# Shaping a minibinder for the UPF0235 protein EYN52_12235

The target is the UPF0235 protein EYN52_12235 from an unclassified alphaproteobacterium, possibly a single domain of it: MSSRPFIATEDGVTVFIRATTKASRAGATGIYKDCQNKNFLSLSVTVSAVKGYANKRIIKELAKICGVAPRRVTLCAGAYGRHKRFHVSGDPVALSAALNRAVP

The starting design is a 63-residue minibinder: SVEDLSVDELDALTDRLFDAIAAAERGGSSSSSGSAGGITDADYALFDRAWDVYLEKDAAAES

Predicted starting complex, target first:
Amino acid sequence: MSSRPFIATEDGVTVFIRATTKASRAGATGIYKDCQNKNFLSLSVTVSAVKGYANKRIIKELAKICGVAPRRVTLCAGAYGRHKRFHVSGDPVALSAALNRAVP
Amino acid sequence: SVEDLSVDELDALTDRLFDAIAAAERGGSSSSSGSAGGITDADYALFDRAWDVYLEKDAAAES
């Protein structure tokens, strides 16, 4: 069985992202499992990592997926790497359901 | 001004600016009359301001 690229917390969900920058299209492209058996949502963005634009594009995309305000999405780790961790504040059950629908 | 735009208008503006930034990055250097993708330093400043306002309005507007 596939594992989710997110973990429910008391105040929301933690989402693990594997970012591809300078893609021709933005969007979720699938699940990536690393060598430590962690699952990441593979997410393409059209902009580079310059000035944090890739991170901001990811925030906007996650907010739309989750149906929440962009301010509720916070970058927790991996600002300069491909493997990133974001936190989405809100109802963990509703957020988990929204993320399940977005995972291909 | 961007501070007067609604959340929906800011969402559309930031989408448009992301597309322009991506096009400028693909165009690479521009050493003559126009920028590839039509992006200037003022456009980057506009994006940064619009992004900050977008986050503030969404939070303040209860969503």
């Amino acid at each position: 069985m596939s594992s989710r690229p997110f973990i429910a917390t008391e105040d929301g969900v933690t989402v693990f992202i594997r970012a591809t920058t300078k893609a021709s299209r933005a969007g979720a492209t699938g699940i990536y499992k690393d060598c430590q058996n962690k699952n990441f949502l593979s997410l393409s963005v059209t902009v580079s990592a310059v000035k944090g634009y890739a991170n901001k594009r990811i925030i906007k995309e996650l907010a739309k997926i989750c149906g929440v305000a962009p301010r509720r999405v916070t970058l927790c780790a991996g600002a300069y790497g491909r493997h990133k961790r974001f936190h989405v504040s809100g109802d963990p059950v509703a957020l988990s359901a929204a993320l399940n629908r977005a995972v291909p | 001004s961007v501070e007067d735009l609604s959340v929906d208008e800011l969402d559309a503006l930031t989408d448009r600016l992301f597309d322009a930034i991506a096009a400028a990055e693909r165009g690479g250097s521009s050493s003559s009359s126009g920028s590839a993708g039509g992006i200037t330093d003022a456009d980057y400043a506009l994006f940064d301001r619009a992004w900050d306002v977008y986050l503030e309005k969404d939070a303040a507007a209860e969503s």

The binder has two helices joined by a long loop. On helix 1, D11, T14 and D15 make polar contacts with target K60, while F18, I21, A22 and E25 extend toward the target loop containing T46, V47 and S48. On helix 2, Y44, F47, W51, Y54 and L55 cover a surface running from target Y53 to P70.

Every structure and change in binding described here is a computed prediction, not an observation. Each mutant is built on the best design so far, called the working design, and compared with it. Residues belong to the binder unless assigned to the target.

## 1. E25K + S63A

When E25K + S63A is applied, contact with the target should weaken greatly. E25, on helix 1, hydrogen-bonds to target S48, including its backbone, whereas the terminal S63 makes no lasting contact. Lysine cannot accept hydrogen bonds as glutamate does, and it brings positive charge to a basic surface. This is a plausible cause, but the mutant has no reliable docked structure to inspect. The starting design stays.

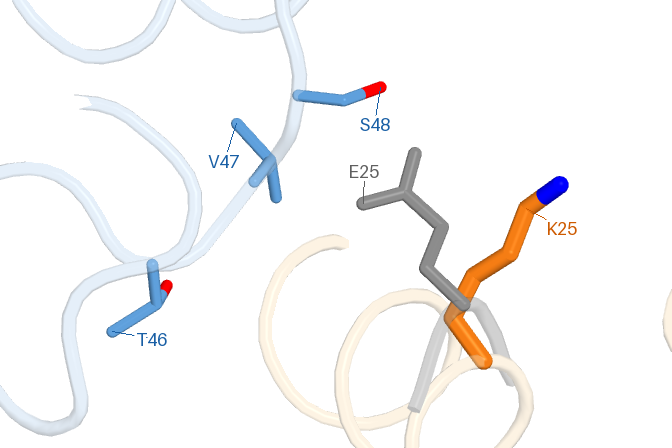
E25K near target T46, V47 and S48, with the mutant laid onto the earlier pose, the old side chain gray, the new one orange and target residues blue. In every panel, a dashed line is a polar contact in that particular model; a bond that most other predictions lack is treated as absent in the text.

## 2. D11E + L55D

Applied to this binder, D11E + L55D is predicted to be highly detrimental to binding. D11 forms salt bridges with target K60 and K64, and L55, on helix 2, rests against target P70. Glutamate keeps the charge at position 11 but lengthens its reach, while aspartate at 55 puts a charge against a nonpolar ring. The latter looks more disruptive, although the mutant's placement is too uncertain to tell. Neither is kept.

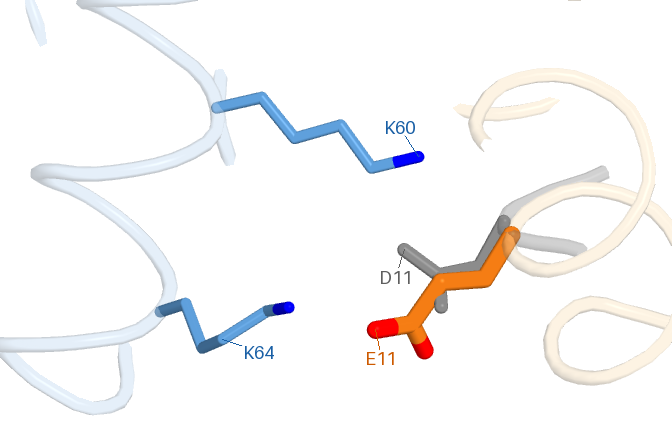
D11E beside target K60 and K64.

## 3. E25Y + D48N

Predicted affinity worsens with E25Y + D48N. Tyrosine replaces the carboxylate facing target S48 with a bulky ring, and asparagine removes the charge that pairs D48, on helix 2, with target K56. Either loss could matter, and no dependable bound structure emerges to distinguish them. The pair is dropped.

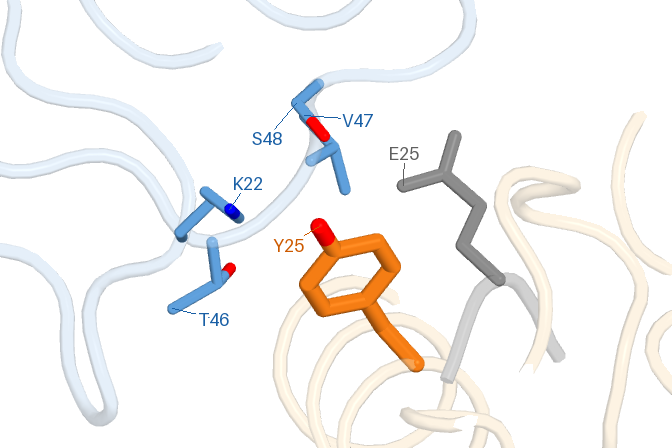
E25Y near target K22, T46, V47 and S48.

## 4. I39M

Following I39M, the binder is expected to bind more strongly. Position 39 lies in the connecting loop, and neither isoleucine nor methionine holds a contact with the target, so the interface does not explain the gain. The flexible, unbranched methionine may settle better against the binder's own helices. I39M enters the working design.

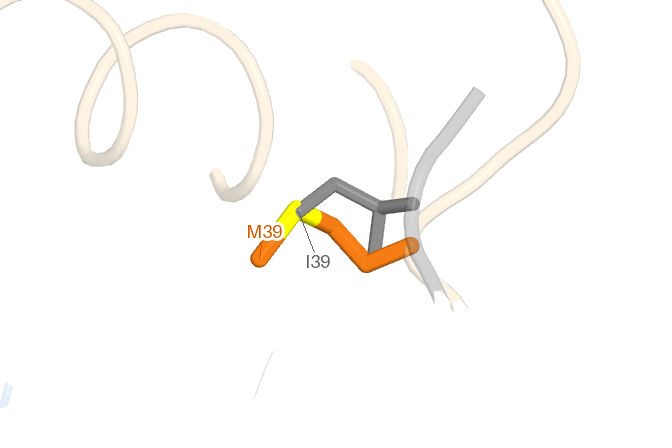
I39M, with no target residue close enough to draw.

## 5. A22E + F47V

With A22E + F47V in place, binding should weaken. Glutamate at 22 still lies against target T46, but E25 loses its hydrogen bond to the target S48 backbone. F47 spans target Y53 and K56, whereas the smaller valine reaches only Y53. New polar contacts, from D19 to target R57 and from D48 to target Y53, apparently fail to compensate. The working design is unchanged.

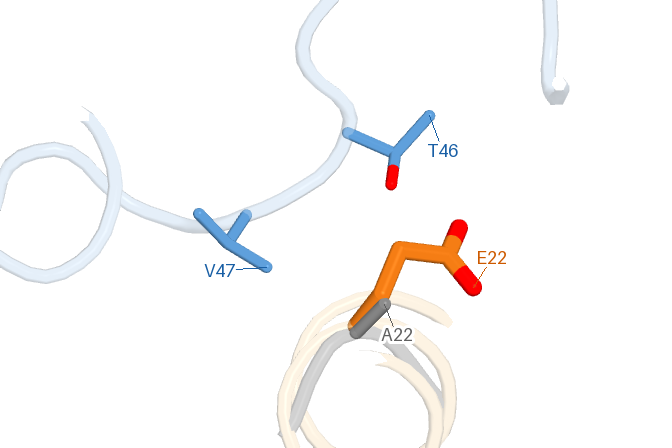
A22E beside target T46 and V47.

## 6. A22H + A59W

The pair A22H + A59W is predicted to be detrimental to binding. Histidine keeps the contact with target T46 and adds a hydrogen bond to its backbone. Late in helix 2, tryptophan lies against target A69 and P70, whereas alanine touched R71, and E62 loses its salt bridge to that arginine. The larger side chains find new contacts but may fit less comfortably overall. Both are discarded.

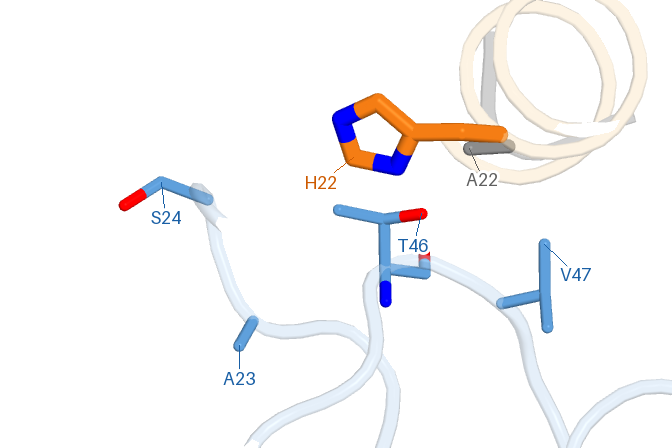
A22H near target A23, S24, T46 and V47.

## 7. S29E

Modelled affinity is essentially maintained with S29E. An added negative charge might seem to suit a target rich in lysine and arginine, but this loop position has no stable contact with it as either serine or glutamate. Serine stays.

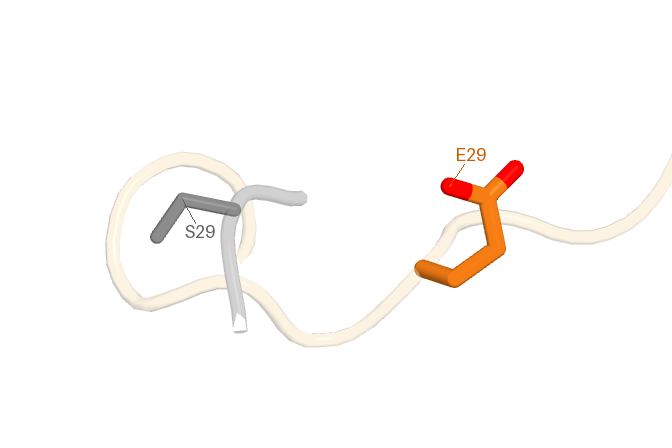
S29E, with the old binder laid onto the new pose and no target residue close enough to draw.

## 8. D58A + E62P

Following D58A + E62P, the binder is expected to bind about as strongly as before. Near the end of helix 2, D58 lies against target A69 and P70, while its alanine replacement only grazes A69. Proline at 62 gives up salt bridges with target R71 and R72. Those exposed charge pairs may be worth little, or the two mutations may offset each other. The pair is not adopted.

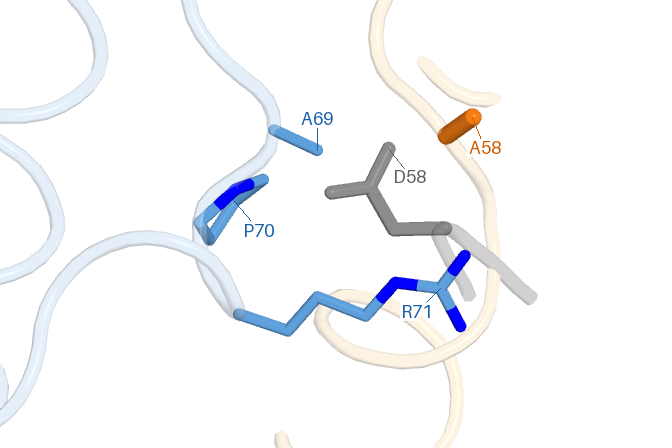
D58A near target A69, P70 and R71.

## 9. D52P + D58A

When D52P + D58A is applied, contact with the target should strengthen. D52 has no persistent partner, and proline there only brushes target R71. Alanine at 58 lightly touches target A69 and P70. Elsewhere, E62 gains a hydrogen bond to the target A69 backbone and lies against target R72, while F18 and W51 shed some packing.

Proline usually disturbs a helix, and here it may adjust how the end of helix 2 meets the target. Alanine also removes a charge from beside a nonpolar patch. Neither mutation is tested alone, so the credit belongs to the pair, which joins the working design.

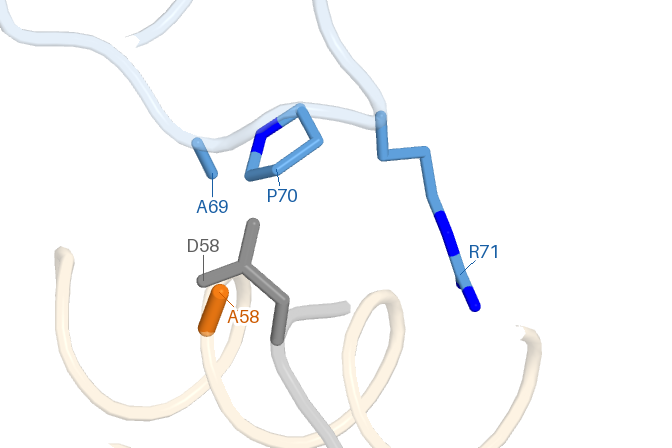
D58A beside target A69, P70 and R71.

## 10. E25F + L55Y

The combination E25F + L55Y is predicted to be severely detrimental to binding. Phenylalanine cannot make the hydrogen bonds of E25 and only skims target S48 and V50. Tyrosine at 55 reaches target I59, P70 and R71 and hydrogen-bonds to the backbone of target R71 and V73, but the binder as a whole shifts position. A richer set of local contacts evidently need not make a better complex. Both mutations are dropped.

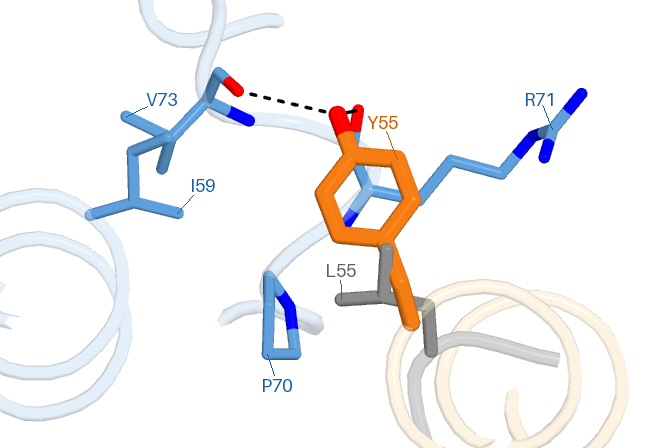
L55Y among target I59, P70, R71 and V73.

## 11. E25G + E62Y

Computed affinity falls with E25G + E62Y. Glycine abandons target S48 and makes only a glancing contact with target K22. Tyrosine at 62 still touches target A69, but loses the hydrogen bond to its backbone and the salt bridge with target R72. Basic, aromatic and glycine replacements of E25 have all accompanied a decline, which suggests that its hydrogen bonds matter, although each came with a second mutation. The working design stands.

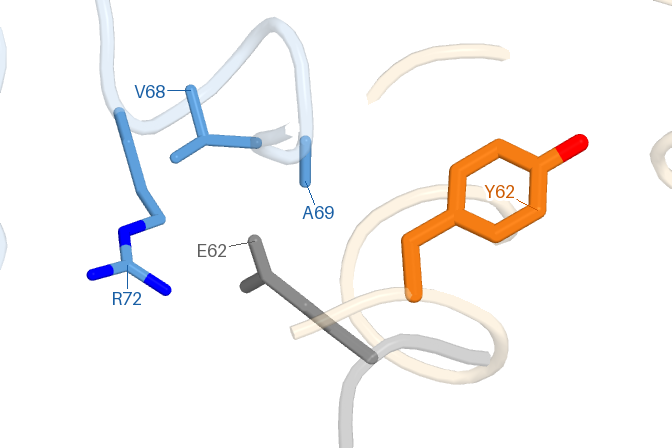
E62Y near target V68, A69 and R72.

## 12. A22P + E56D

Following A22P + E56D, the binder is expected to bind more weakly. A22 sits against target T46 and V47, whereas proline merely grazes S48, and the nearby E25 loses its packing and backbone hydrogen bond with that target serine. On helix 2, aspartate at 56 turns a marginal contact with target R71 into a salt bridge. Distortion of helix 1 by proline probably outweighs this addition. The pair is set aside.

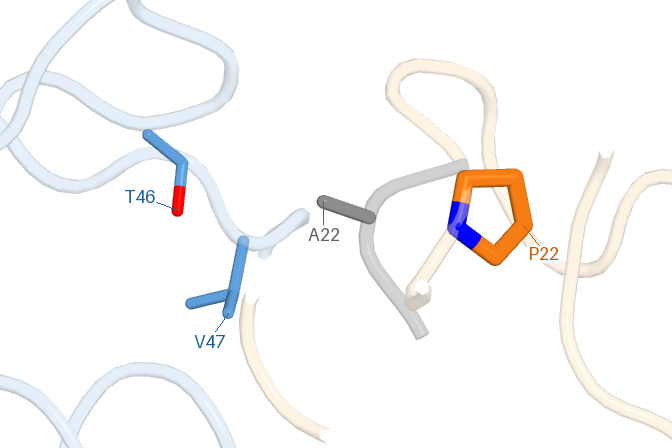
A22P beside target T46 and V47.

## 13. T14V + E56D

With T14V + E56D applied, binding should strengthen. Valine trades the hydrogen bond between T14 and target K60 for nonpolar contact with the same lysine. D11 loses its backbone hydrogen bond to that residue, and W51 moves from target K60 to I59. Aspartate at 56 again forms a salt bridge with target R71, and L55 also comes to rest against the arginine. The shorter acid may hold R71 in a useful position, though valine could contribute too. Both mutations are carried forward.

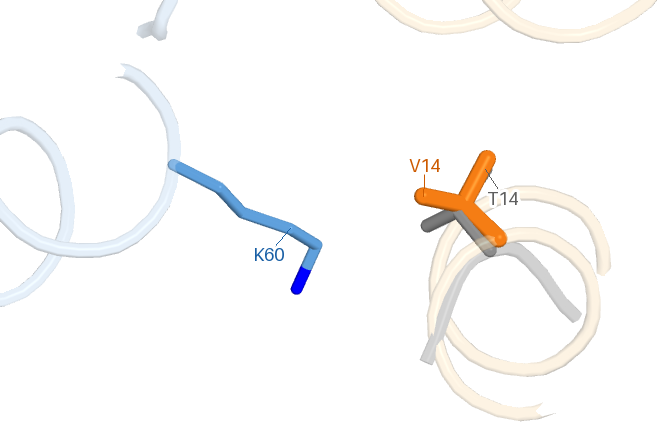
T14V beside target K60.

## 14. D48T + W51I

Introducing D48T + W51I is predicted to be very harmful to binding. In the working design, D48 only brushes target Y53, whereas W51 lies against target K56 and I59 at the center of the interface. Isoleucine is hydrophobic but cannot supply the broad, flat face of tryptophan, making it the likelier cause. The mutant cannot be placed on the target with confidence, so this remains an inference. Neither change is kept.

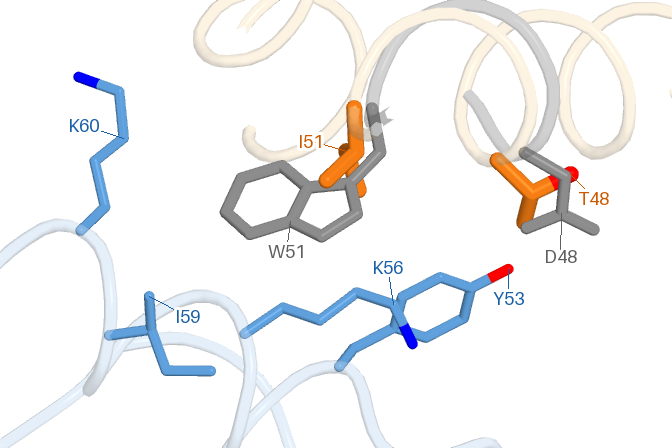
W51I and D48T near target Y53, K56, I59 and K60, with the mutant laid onto the earlier pose.

## 15. A59T

Predicted affinity holds roughly steady with A59T. Alanine rests against target R71, while threonine makes only light contact with target A69 and R71, and the neighboring A58 settles against target P70. This edge of the interface seems to accommodate a modest increase in size without benefiting from it. Alanine is retained.

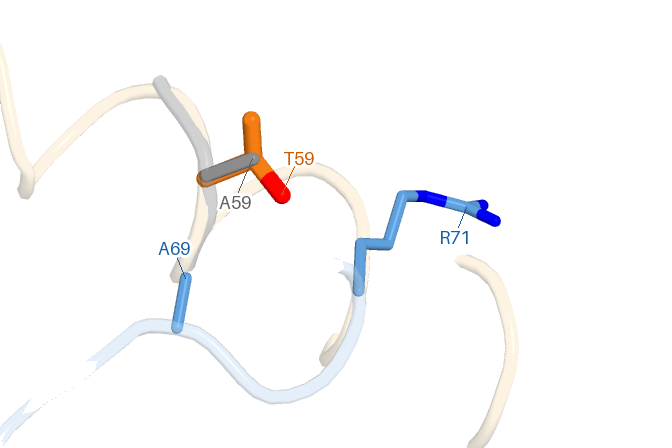
A59T near target A69 and R71.

## 16. E62A

Following E62A, the binder is expected to bind about as well as before. Glutamate hydrogen-bonds to the target A69 backbone and forms a salt bridge with target R72, while alanine keeps only a faint contact with A69. This single mutation indicates that those interactions add little, perhaps because water competes for them at the exposed helix end. E62 remains in the working design.

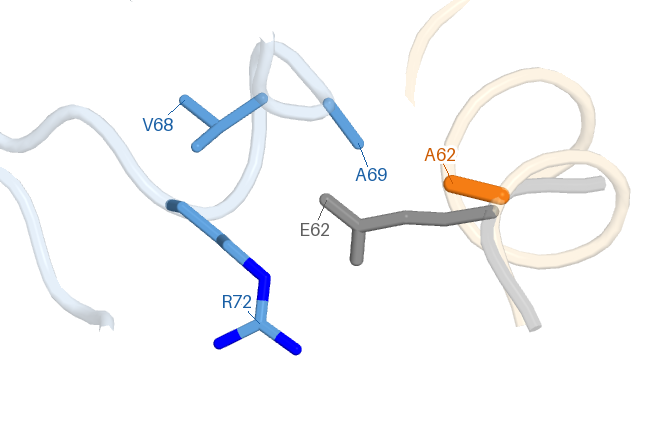
E62A near target V68, A69 and R72.

## 17. V14T + V53L

When V14T + V53L is applied, contact with the target should strengthen. Threonine restores the hydrogen bond from position 14 to target K60. The D11 backbone hydrogen bond to that lysine returns, and W51 moves back from target I59 to K60. Position 53, on helix 2, has no lasting target contact as valine or leucine, but leucine favors helices and may stabilize the binder.

Both are kept. Since T14 is back, the gain over mutant 9 rests on E56D and V53L together, and valine at 14 is not needed for it.

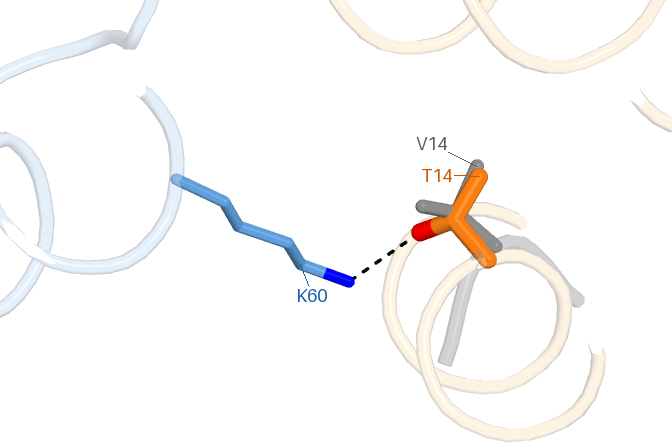
V14T beside target K60.

## 18. G27A + S32H

The pair G27A + S32H is predicted to be roughly neutral for binding. Alanine restricts the backbone more than glycine, and histidine is bulkier than serine, but neither loop position engages the target before or after mutation. The working design is unchanged.

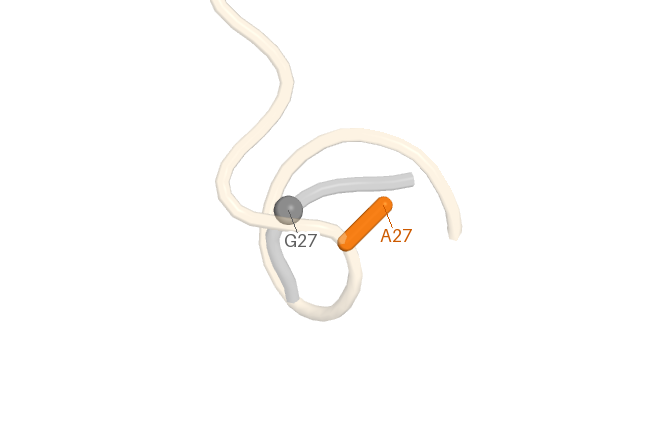
G27A, with no target residue close enough to draw.

## 19. S29E + S35E

Modelled affinity is about the same with S29E + S35E. Neither the serines nor the glutamates find a stable partner on the target. As with S29E alone, negative charge in this part of the loop appears to offer little. The serines stay.

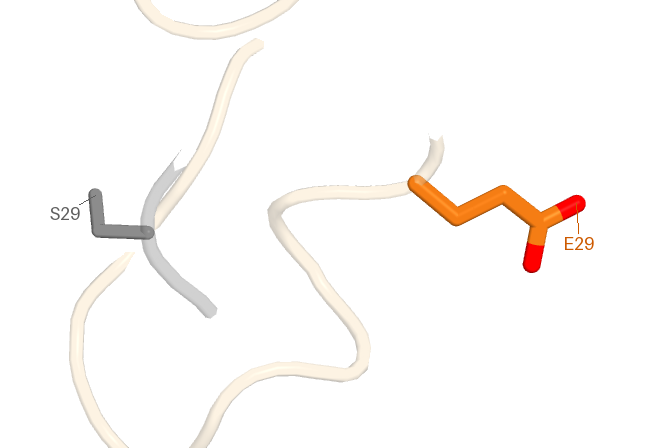
S29E, with the old binder laid onto the new pose and no target residue near enough to show.

## The final design

The best design is mutant 17, which differs from the start by I39M + D52P + V53L + E56D + D58A: SVEDLSVDELDALTDRLFDAIAAAERGGSSSSSGSAGGMTDADYALFDRAWPLYLDKAAAAES

It is predicted to bind far better than the starting design, and its interface is modelled with confidence.

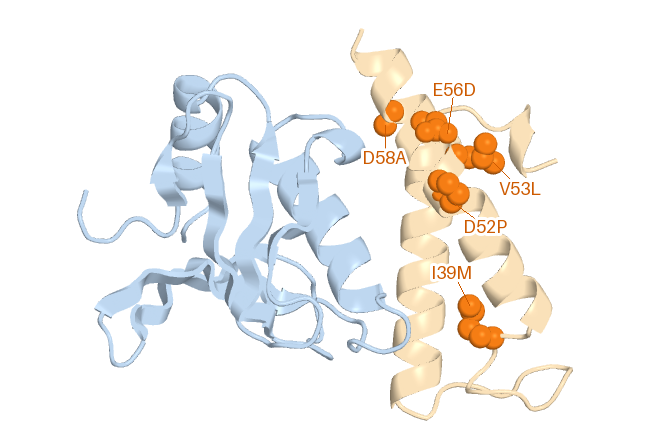
The final complex, with the target pale blue, the binder pale orange and side chains that differ from the start shown as orange spheres.

## What this target wants from a binder

The predictions favor an aromatic and aliphatic center bordered by well-placed polar groups. F18, I21, Y44, F47, W51 and Y54 together cover target V47, Y53, P70 and the long side chains of K56, R57 and K60. Mutants that shrink the rings at 47 or 51 fare worse. Leucine suits position 55, against target P70 and R71, where both aspartate and tyrosine accompany large predicted losses.

On helix 1, the favored arrangement surrounds target K60 with the acids D11 and D15 and a threonine at 14, where valine is also tolerated. It places a small alanine at 22 against target T46 and V47, and a glutamate at 25 to hydrogen-bond with target S48. On helix 2, it pairs aspartate at 56 with target R71 and sets alanine at 58 against target P70. M39, P52 and L53 also belong to improved designs despite little or no target contact, and may act through the binder's own shape.

The changes to avoid are replacing E25, crowding or kinking helix 1 at position 22, and reducing the aromatic center. These cautions come from paired mutations, so individual contributions remain uncertain. Extra acids in the serine-rich loop and the salt bridge at position 62 make little predicted difference.